Editing a nanobody against an Asp23/Gls24 family envelope stress response protein

The target is an Asp23/Gls24 family envelope stress response protein from unclassified Lachnospiraceae, possibly a single domain of it.

Target sequence: MDYEKNINCERHVKIANDVVGKIAAIAALEVEGVSAMGNNITTEIMGKVGMKNLMKNVKVEILSGKVNVELAITVDYGMNIPGLSQNVQTRVKQAIENMTSLEVGDVNVRIAGINLVKED

Starting nanobody, numbered sequentially along the chain: QVQLQESGGGLVQPGGSLRLSCAASGRISSSYTSSWFRQAPGKEREFVAVAFSKVGYTFYADSVQGRFTVSRDDAKNTVYLQMNSLKPEDTAVYYCAITELRPGYGISDYWGQGTQVTVSS

Backbone model:
Amino acid sequence: MDYEKNINCERHVKIANDVVGKIAAIAALEVEGVSAMGNNITTEIMGKVGMKNLMKNVKVEILSGKVNVELAITVDYGMNIPGLSQNVQTRVKQAIENMTSLEVGDVNVRIAGINLVKED
Amino acid sequence: QVQLQESGGGLVQPGGSLRLSCAASGRISSSYTSSWFRQAPGKEREFVAVAFSKVGYTFYADSVQGRFTVSRDDAKNTVYLQMNSLKPEDTAVYYCAITELRPGYGISDYWGQGTQVTVSS
């Protein structure tokens, strides 16, 4: 039994999936090599309408007191995709657990695209 | 390694303001998250605020939204928490935390020692 689950049971009911989804999306974008959420490589700051479009590429499920997240991302050309995916999983899990006190189960990362834009 | 030191805490009257500083020593990668947590006597640590460095987004606990502001000065390697309209329930030890992802080395969490904030008439 996870002590976090027992403490957060009532607070878990009050935390909306969109809050968890926002945390997940922003944490994923913080990882070096992640260009965008989904297949769109426009990476402007998303504090408004952009955040709603960002959320289309994040799915959040809360089952048995655990948060499960699915993310679709575009990555920079030439990245070590297995390593990058693991970094995204770790960063998203940590961010959700630190900010919400919820336990994260699975973080599934799908590569939706590769950013082929040449730097410079 | 990164070491964090909070400062700026103290005693203040309700409705007052304080600005906490979190100075980091050592090199932090360009992609990091800075966070503030607090712990009141006899209670669990709770989240206060977070600033994501790359995306530039900030997120606040509901209890402090509109009253607290996170900012940072990368040239000084310092993170700030501006606390306005303070209430007695804001009394706690405030901790800063910095999380960085270093390619090839994983996630690193750094925590400060805490600074006491007391809001009392």

All structures here are computed models, and the binding outcomes drawn from them are predictions rather than measurements.

The starting nanobody is the baseline, and the first design applies Y32F+V55W+L101A to it. Binder Y32 in CDR1 only grazes target E30. V55 in CDR2 rests against target I26, L29 and I45 and makes a backbone hydrogen bond to E30, while L101 in CDR3 contacts target V31 and N87. Predicted affinity is about the same, so the baseline stays.

F32 still just brushes E30, W55 lies against target L29 and E44, and A101 is left with a faint contact to target E32. Binder T99 moves from target Q94 to R91, and binder P103 picks up target E32. These positions seem to have some latitude, although gains and losses could be cancelling.

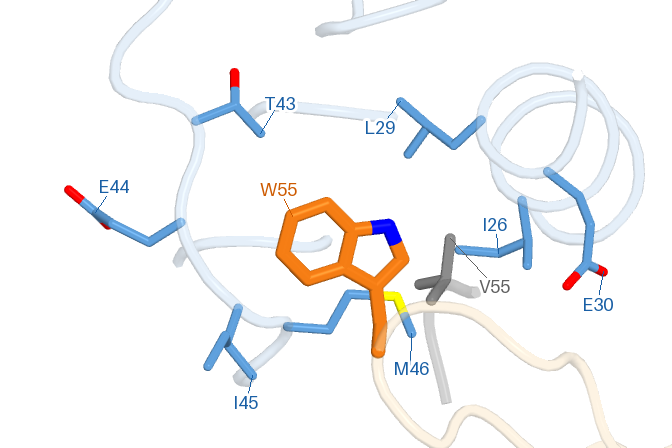
V55W beside target I26, L29, E30, E44 and I45, with the old side chain in gray, the new one in orange and target residues in blue. The close-ups each come from a single predicted structure, whose polar contacts are dashed; the discussion ignores those that don't recur across predictions.

The next design is V50A+V55D+I107L. Binder V50 in CDR2 touches target M99, V55 sits on the hydrophobic patch of I26, L29 and I45, and I107 in CDR3 lies along the target helix bearing T90, R91 and Q94. By the model, this design is far less likely to bind, and it is dropped.

No reliable pose emerges, so there are no new contacts to read. Aspartate would put a charge on a greasy patch near acidic E30, and alanine would offer less surface to M99. Either could hurt, but the edits are not separated.

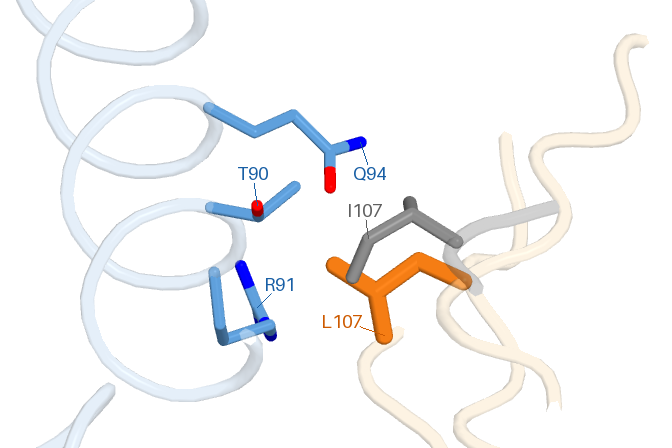
I107L overlaid on the baseline pose, with target T90, R91 and Q94.

Y32F+F52L+Y57F changes three aromatic residues of the binder. Y32 is marginal to the interface. In CDR2, F52 nestles among target I26, A27, E30 and M99, and Y57 leans on target I26 and M51. The combination is predicted to impair binding severely, and the baseline holds.

The model cannot place this nanobody with confidence. Y32F was part of a tolerated design, which shifts suspicion to the CDR2 edits: leucine lacks the broad ring of F52, and phenylalanine lacks the hydroxyl of Y57.

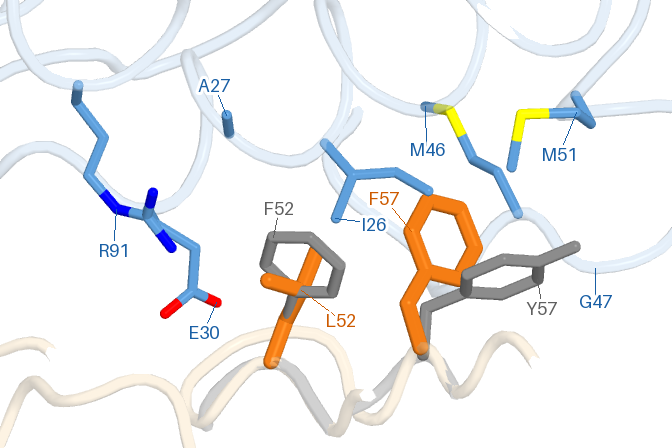
F52L and Y57F superposed on the baseline pose, near target I26, A27, E30, M46 and M51.

I107F alone puts a ring in place of the isoleucine that touches target T90, R91 and Q94. Predicted affinity is essentially unchanged, and the edit is not kept.

F107 retains T90 and Q94 but not R91. Elsewhere, binder S53 loses its backbone hydrogen bond to target E30, binder T99 its packing against Q94, and binder L101 its contact with target N87. This stretch of helix appears to accept a larger hydrophobic group without rewarding it.

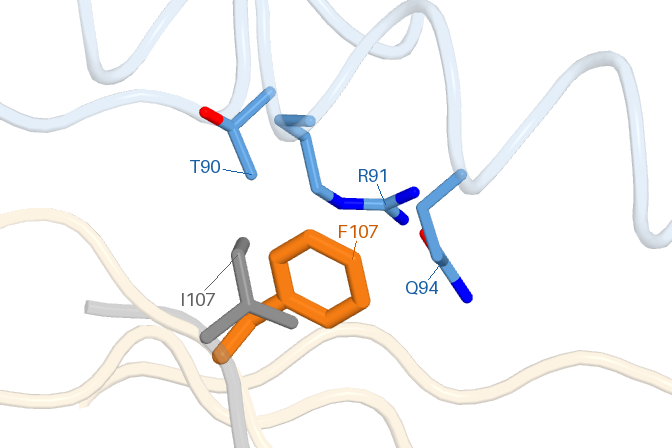
I107F next to target T90, R91 and Q94.

F52I replaces the binder ring that meets target I26, A27, E30 and M99 with a branched aliphatic side chain. The design is much less likely to bind, by the model, and is set aside.

It yields no dependable complex. Because this is a single edit, the loss can be assigned to position 52. Isoleucine is strongly hydrophobic too, so the site probably needs the reach and flat shape of the ring as well.

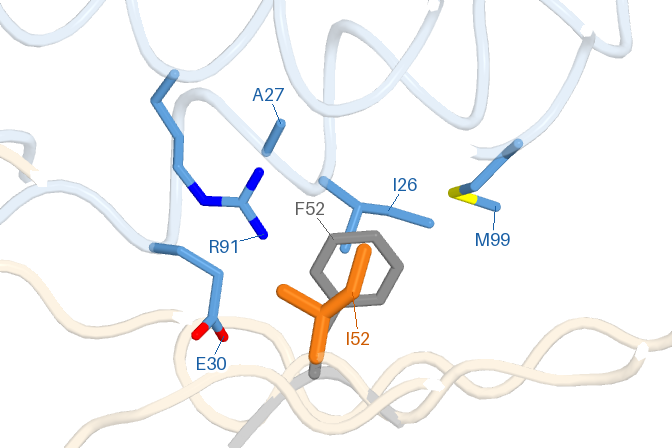
F52I placed on the baseline pose, among target I26, A27, E30, R91 and M99.

F52G removes that same side chain from between target I26, A27, E30 and M99. Predicted affinity is far lower, and F52 stays in the baseline.

Again the pose is uncertain. Glycine would leave the space empty and may also loosen CDR2. Together with the isoleucine result, this suggests that the phenyl ring anchors the loop on the target.

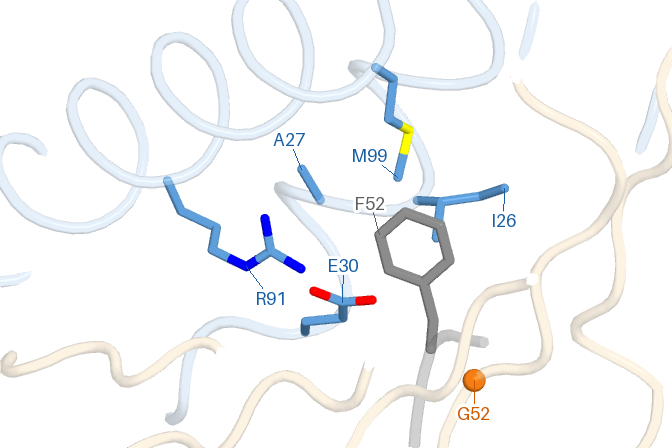
F52G with target I26, A27, E30, R91 and M99.

K54Y+V55I+Y57F lies wholly within CDR2. Binder K54 hydrogen-bonds to the backbone of target L29, lies against E30 and bonds to E30 through its own backbone. V55 covers target I26, L29 and I45, and Y57 touches I26 and M51. The model predicts a large impairment of binding, so none of these edits is carried forward.

With no trustworthy pose, the cause is open. Tyrosine at 54 gives up a flexible, positive side chain beside an acidic part of the target, which is a plausible cost. Y57F has now appeared in two poorly scoring combinations, but never by itself.

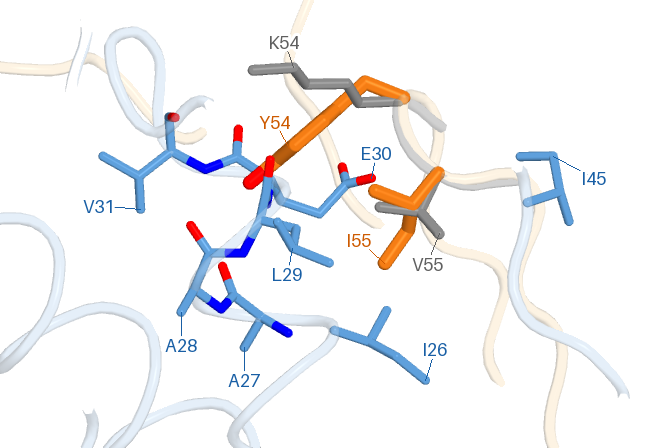
K54Y and V55I laid over the baseline pose, beside target I26, L29, E30, V31 and I45.

T33Q lengthens a CDR1 residue of the binder that hydrogen-bonds to target R91. Predicted affinity is lower, and the baseline is retained.

The model does not settle on a binding arrangement. Glutamine can also make hydrogen bonds, but its polar group sits farther from the backbone, so the likely issue is fit. The short threonine seems better matched to the distance to R91.

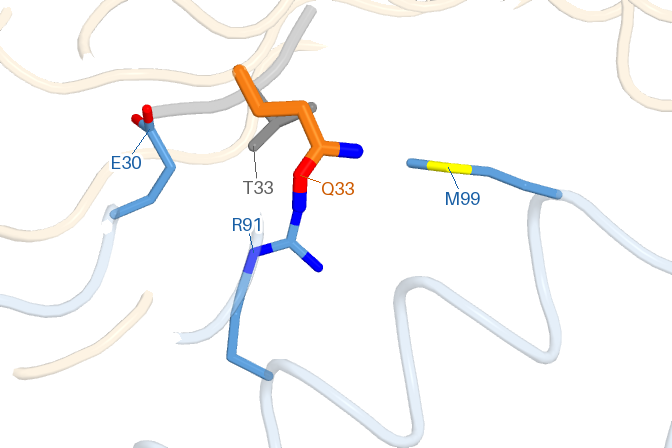
T33Q near target E30, R91 and M99.

V55N puts an amide in place of the binder valine that contacts target I26, L29 and I45 and bonds to E30 through its backbone. This edit is predicted to impair binding and is discarded.

No well-defined complex results. Asparagine is close to valine in size, but covering a polar group with nonpolar neighbours costs it its bonds to water. A preference for hydrophobic residues would also fit the tolerated tryptophan design and the loss with aspartate, though the isoleucine combination shows that it is no guarantee.

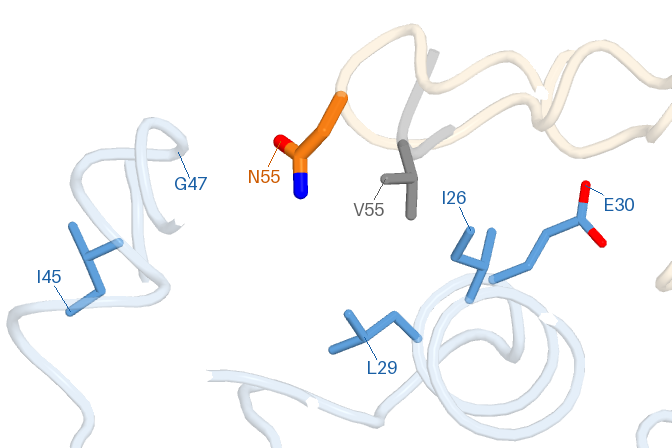
V55N with target I26, L29, E30 and I45.

S53G strips the side chain from a CDR2 serine that hydrogen-bonds to target E30 through both its hydroxyl and its backbone. By the model, the design is about as likely to bind as the baseline, which remains in place.

G53 keeps the backbone bond. Binder S31 loses its hydrogen bond to the E30 backbone, and binder T99 lets go of target Q94. The serine hydroxyl therefore looks dispensable, and the main chain may be what counts here.

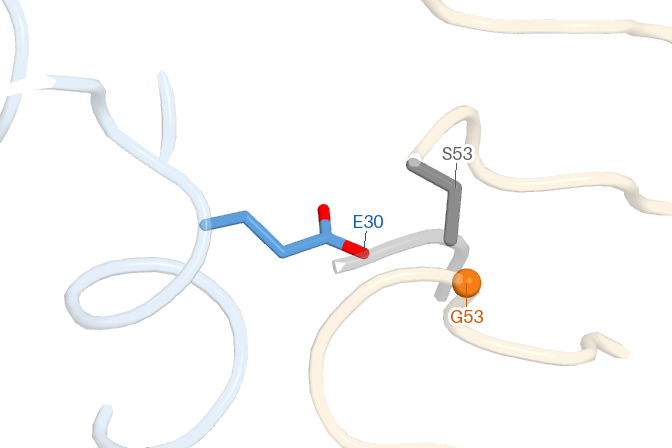
S53G beside target E30.

T99Y enlarges a CDR3 residue of the binder that both packs against and hydrogen-bonds to target Q94. There is no appreciable change in predicted affinity, and threonine is kept.

Y99 lies against target Q94 and N98 without the hydrogen bond. Binder F37, in the framework, gains contact with target M99, and binder L101 with target R91. The added packing may simply offset the lost polar interaction.

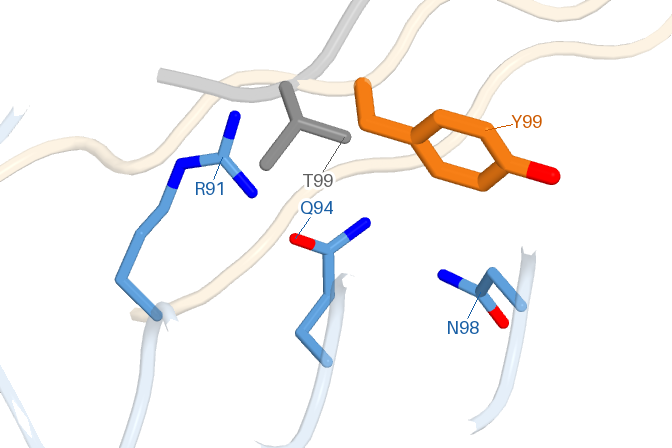
T99Y alongside target R91, Q94 and N98.

S31T+K54R+I107L makes a conservative edit in each CDR. Binder S31 hydrogen-bonds to the backbone of target E30, K54 engages the L29 backbone and E30, and I107 rests on target T90, R91 and Q94. Predicted affinity is higher, and this design becomes the baseline with all three edits.

R54 keeps the lysine's interactions and adds a hydrogen bond to the backbone of target V31. L107 touches the same residues as the isoleucine did, and T31 has no persistent contact. Binder T33 gains a hydrogen bond to E30 and Y57 reaches target I45, while binder T99 stops packing on Q94. Arginine is an appealing explanation, since its guanidinium group can serve several backbone carbonyls where a target helix ends, but no design isolates it.

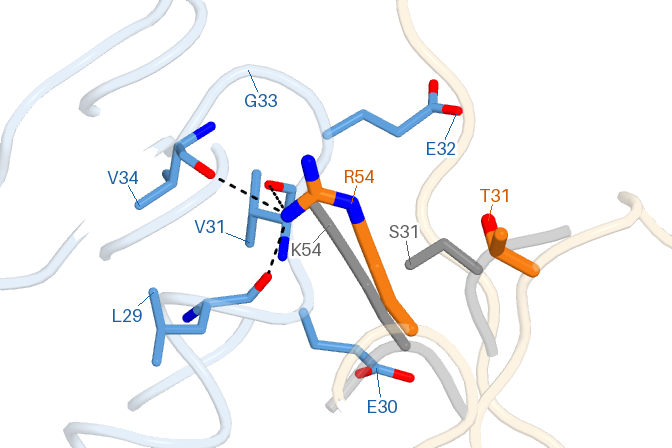
K54R and S31T near target L29, E30, V31 and E32.

V50W+F52R+S53R is built on this new baseline, where binder V50 touches target M99, F52 contacts target I26, A27 and E30, and S53 holds E30 through its backbone. By the model, the design is far less likely to bind, and the edits are abandoned.

It cannot be positioned reliably on the target. Arginine at 52 would bring a charge into a largely nonpolar site, and tryptophan at 50 may crowd M99. The earlier single edits suggest that losing F52 could be enough, so little can be concluded about the other two.

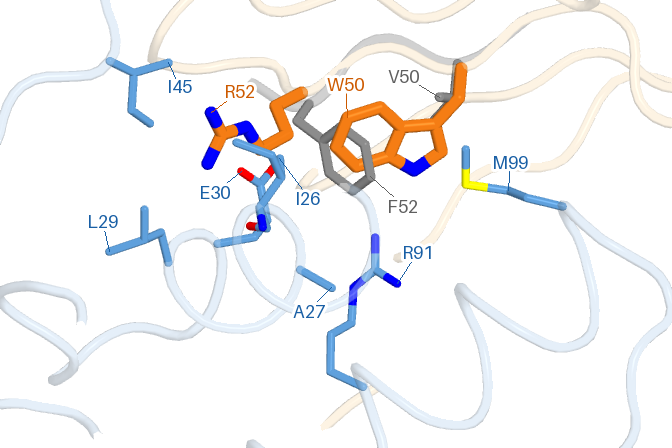
F52R and V50W overlaid on the baseline pose, with target I26, A27, E30, R91 and M99.

In F52Y+T99R+L107V, the binder residues replaced are the ring on target I26, A27 and E30, the threonine bonded to Q94, and the leucine along T90, R91 and Q94. Predicted affinity is much lower, leaving the baseline as it is.

The model offers no convincing pose. Tyrosine keeps the ring but may have no room for its hydroxyl, arginine at 99 could be repelled by target R91, and valine shortens the reach of position 107. Their shares of the loss are unknown.

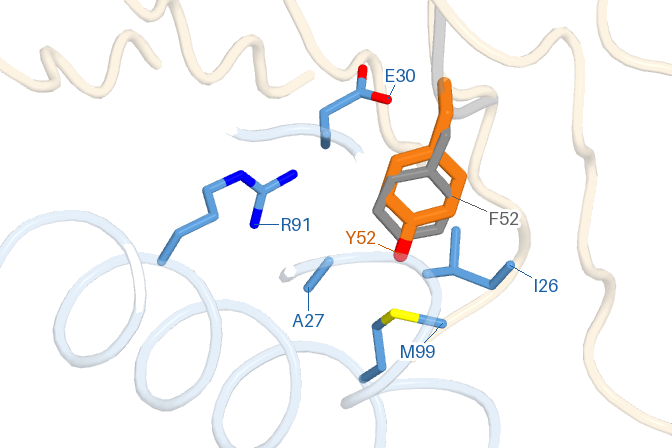
F52Y superposed on the baseline pose, among target I26, A27, E30, R91 and M99.

S53H introduces an imidazole ring at a binder position whose only contact in the baseline is a backbone hydrogen bond to target E30. The edit is predicted to improve binding and joins the baseline.

H53 makes the same backbone bond and no new contact, so the changes are all around it. Binder T33 trades its hydrogen bond to E30 for packing, V55 also settles against E30, Y57 shifts from target I45 to M46, and R54 loses its bond to the L29 backbone. Histidine may subtly reseat CDR2, but the contacts do not clearly explain the gain.

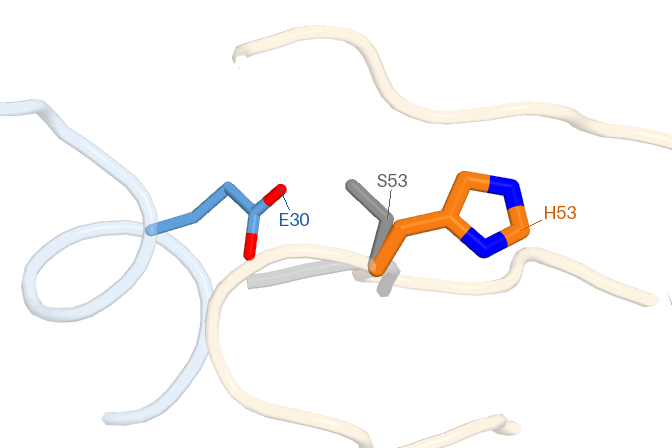
S53H beside target E30.

The best design overall is S31T+S53H+K54R+I107L. Its modelled interface is confident, and by the model it is far more likely to bind than the starting nanobody.

Final sequence: QVQLQESGGGLVQPGGSLRLSCAASGRISSTYTSSWFRQAPGKEREFVAVAFHRVGYTFYADSVQGRFTVSRDDAKNTVYLQMNSLKPEDTAVYYCAITELRPGYGLSDYWGQGTQVTVSS

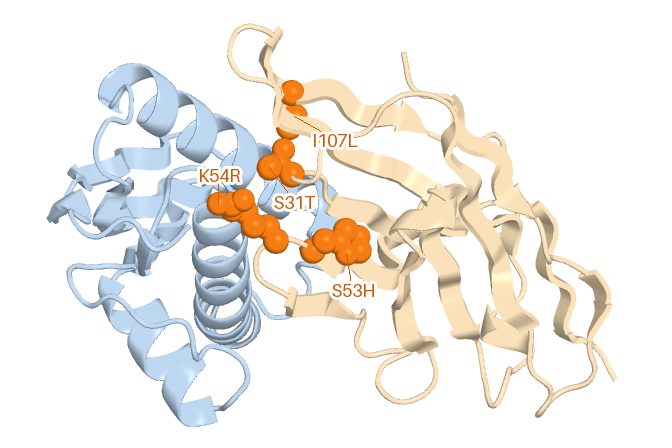
The whole final complex, with the target in pale blue, the binder in pale orange and the side chains that differ from the start as orange spheres.

For this target, the predictions favor a binder whose CDR2 grips E30 and covers the hydrophobic surface beside it. The clearest requirement is phenylalanine at binder position 52, against target I26, A27 and E30. The backbone of binder residues 53 to 55 hydrogen-bonds to E30. Histidine is favored at 53, a long positive side chain at 54 suits target E30 and E32, and a nonpolar residue such as valine at 55 suits I26 and L29. Binder Y57 extends the cover to target M46 and M51, while binder F47, V50 and F59 gather around target M99 and F37 meets N98, though none of these was edited alone.

On the target helix carrying R91 and Q94, the models favor a short hydrogen-bonding residue at binder position 33 for R91, and a hydrophobic one such as leucine at 107 for T90 and Q94. Binder T99 and D109 supply hydrogen bonds to Q94, and extra aromatic bulk at 99 or 107 brings no predicted benefit. The predictions argue against replacing F52, lengthening T33 to glutamine, or putting a polar side chain at 55.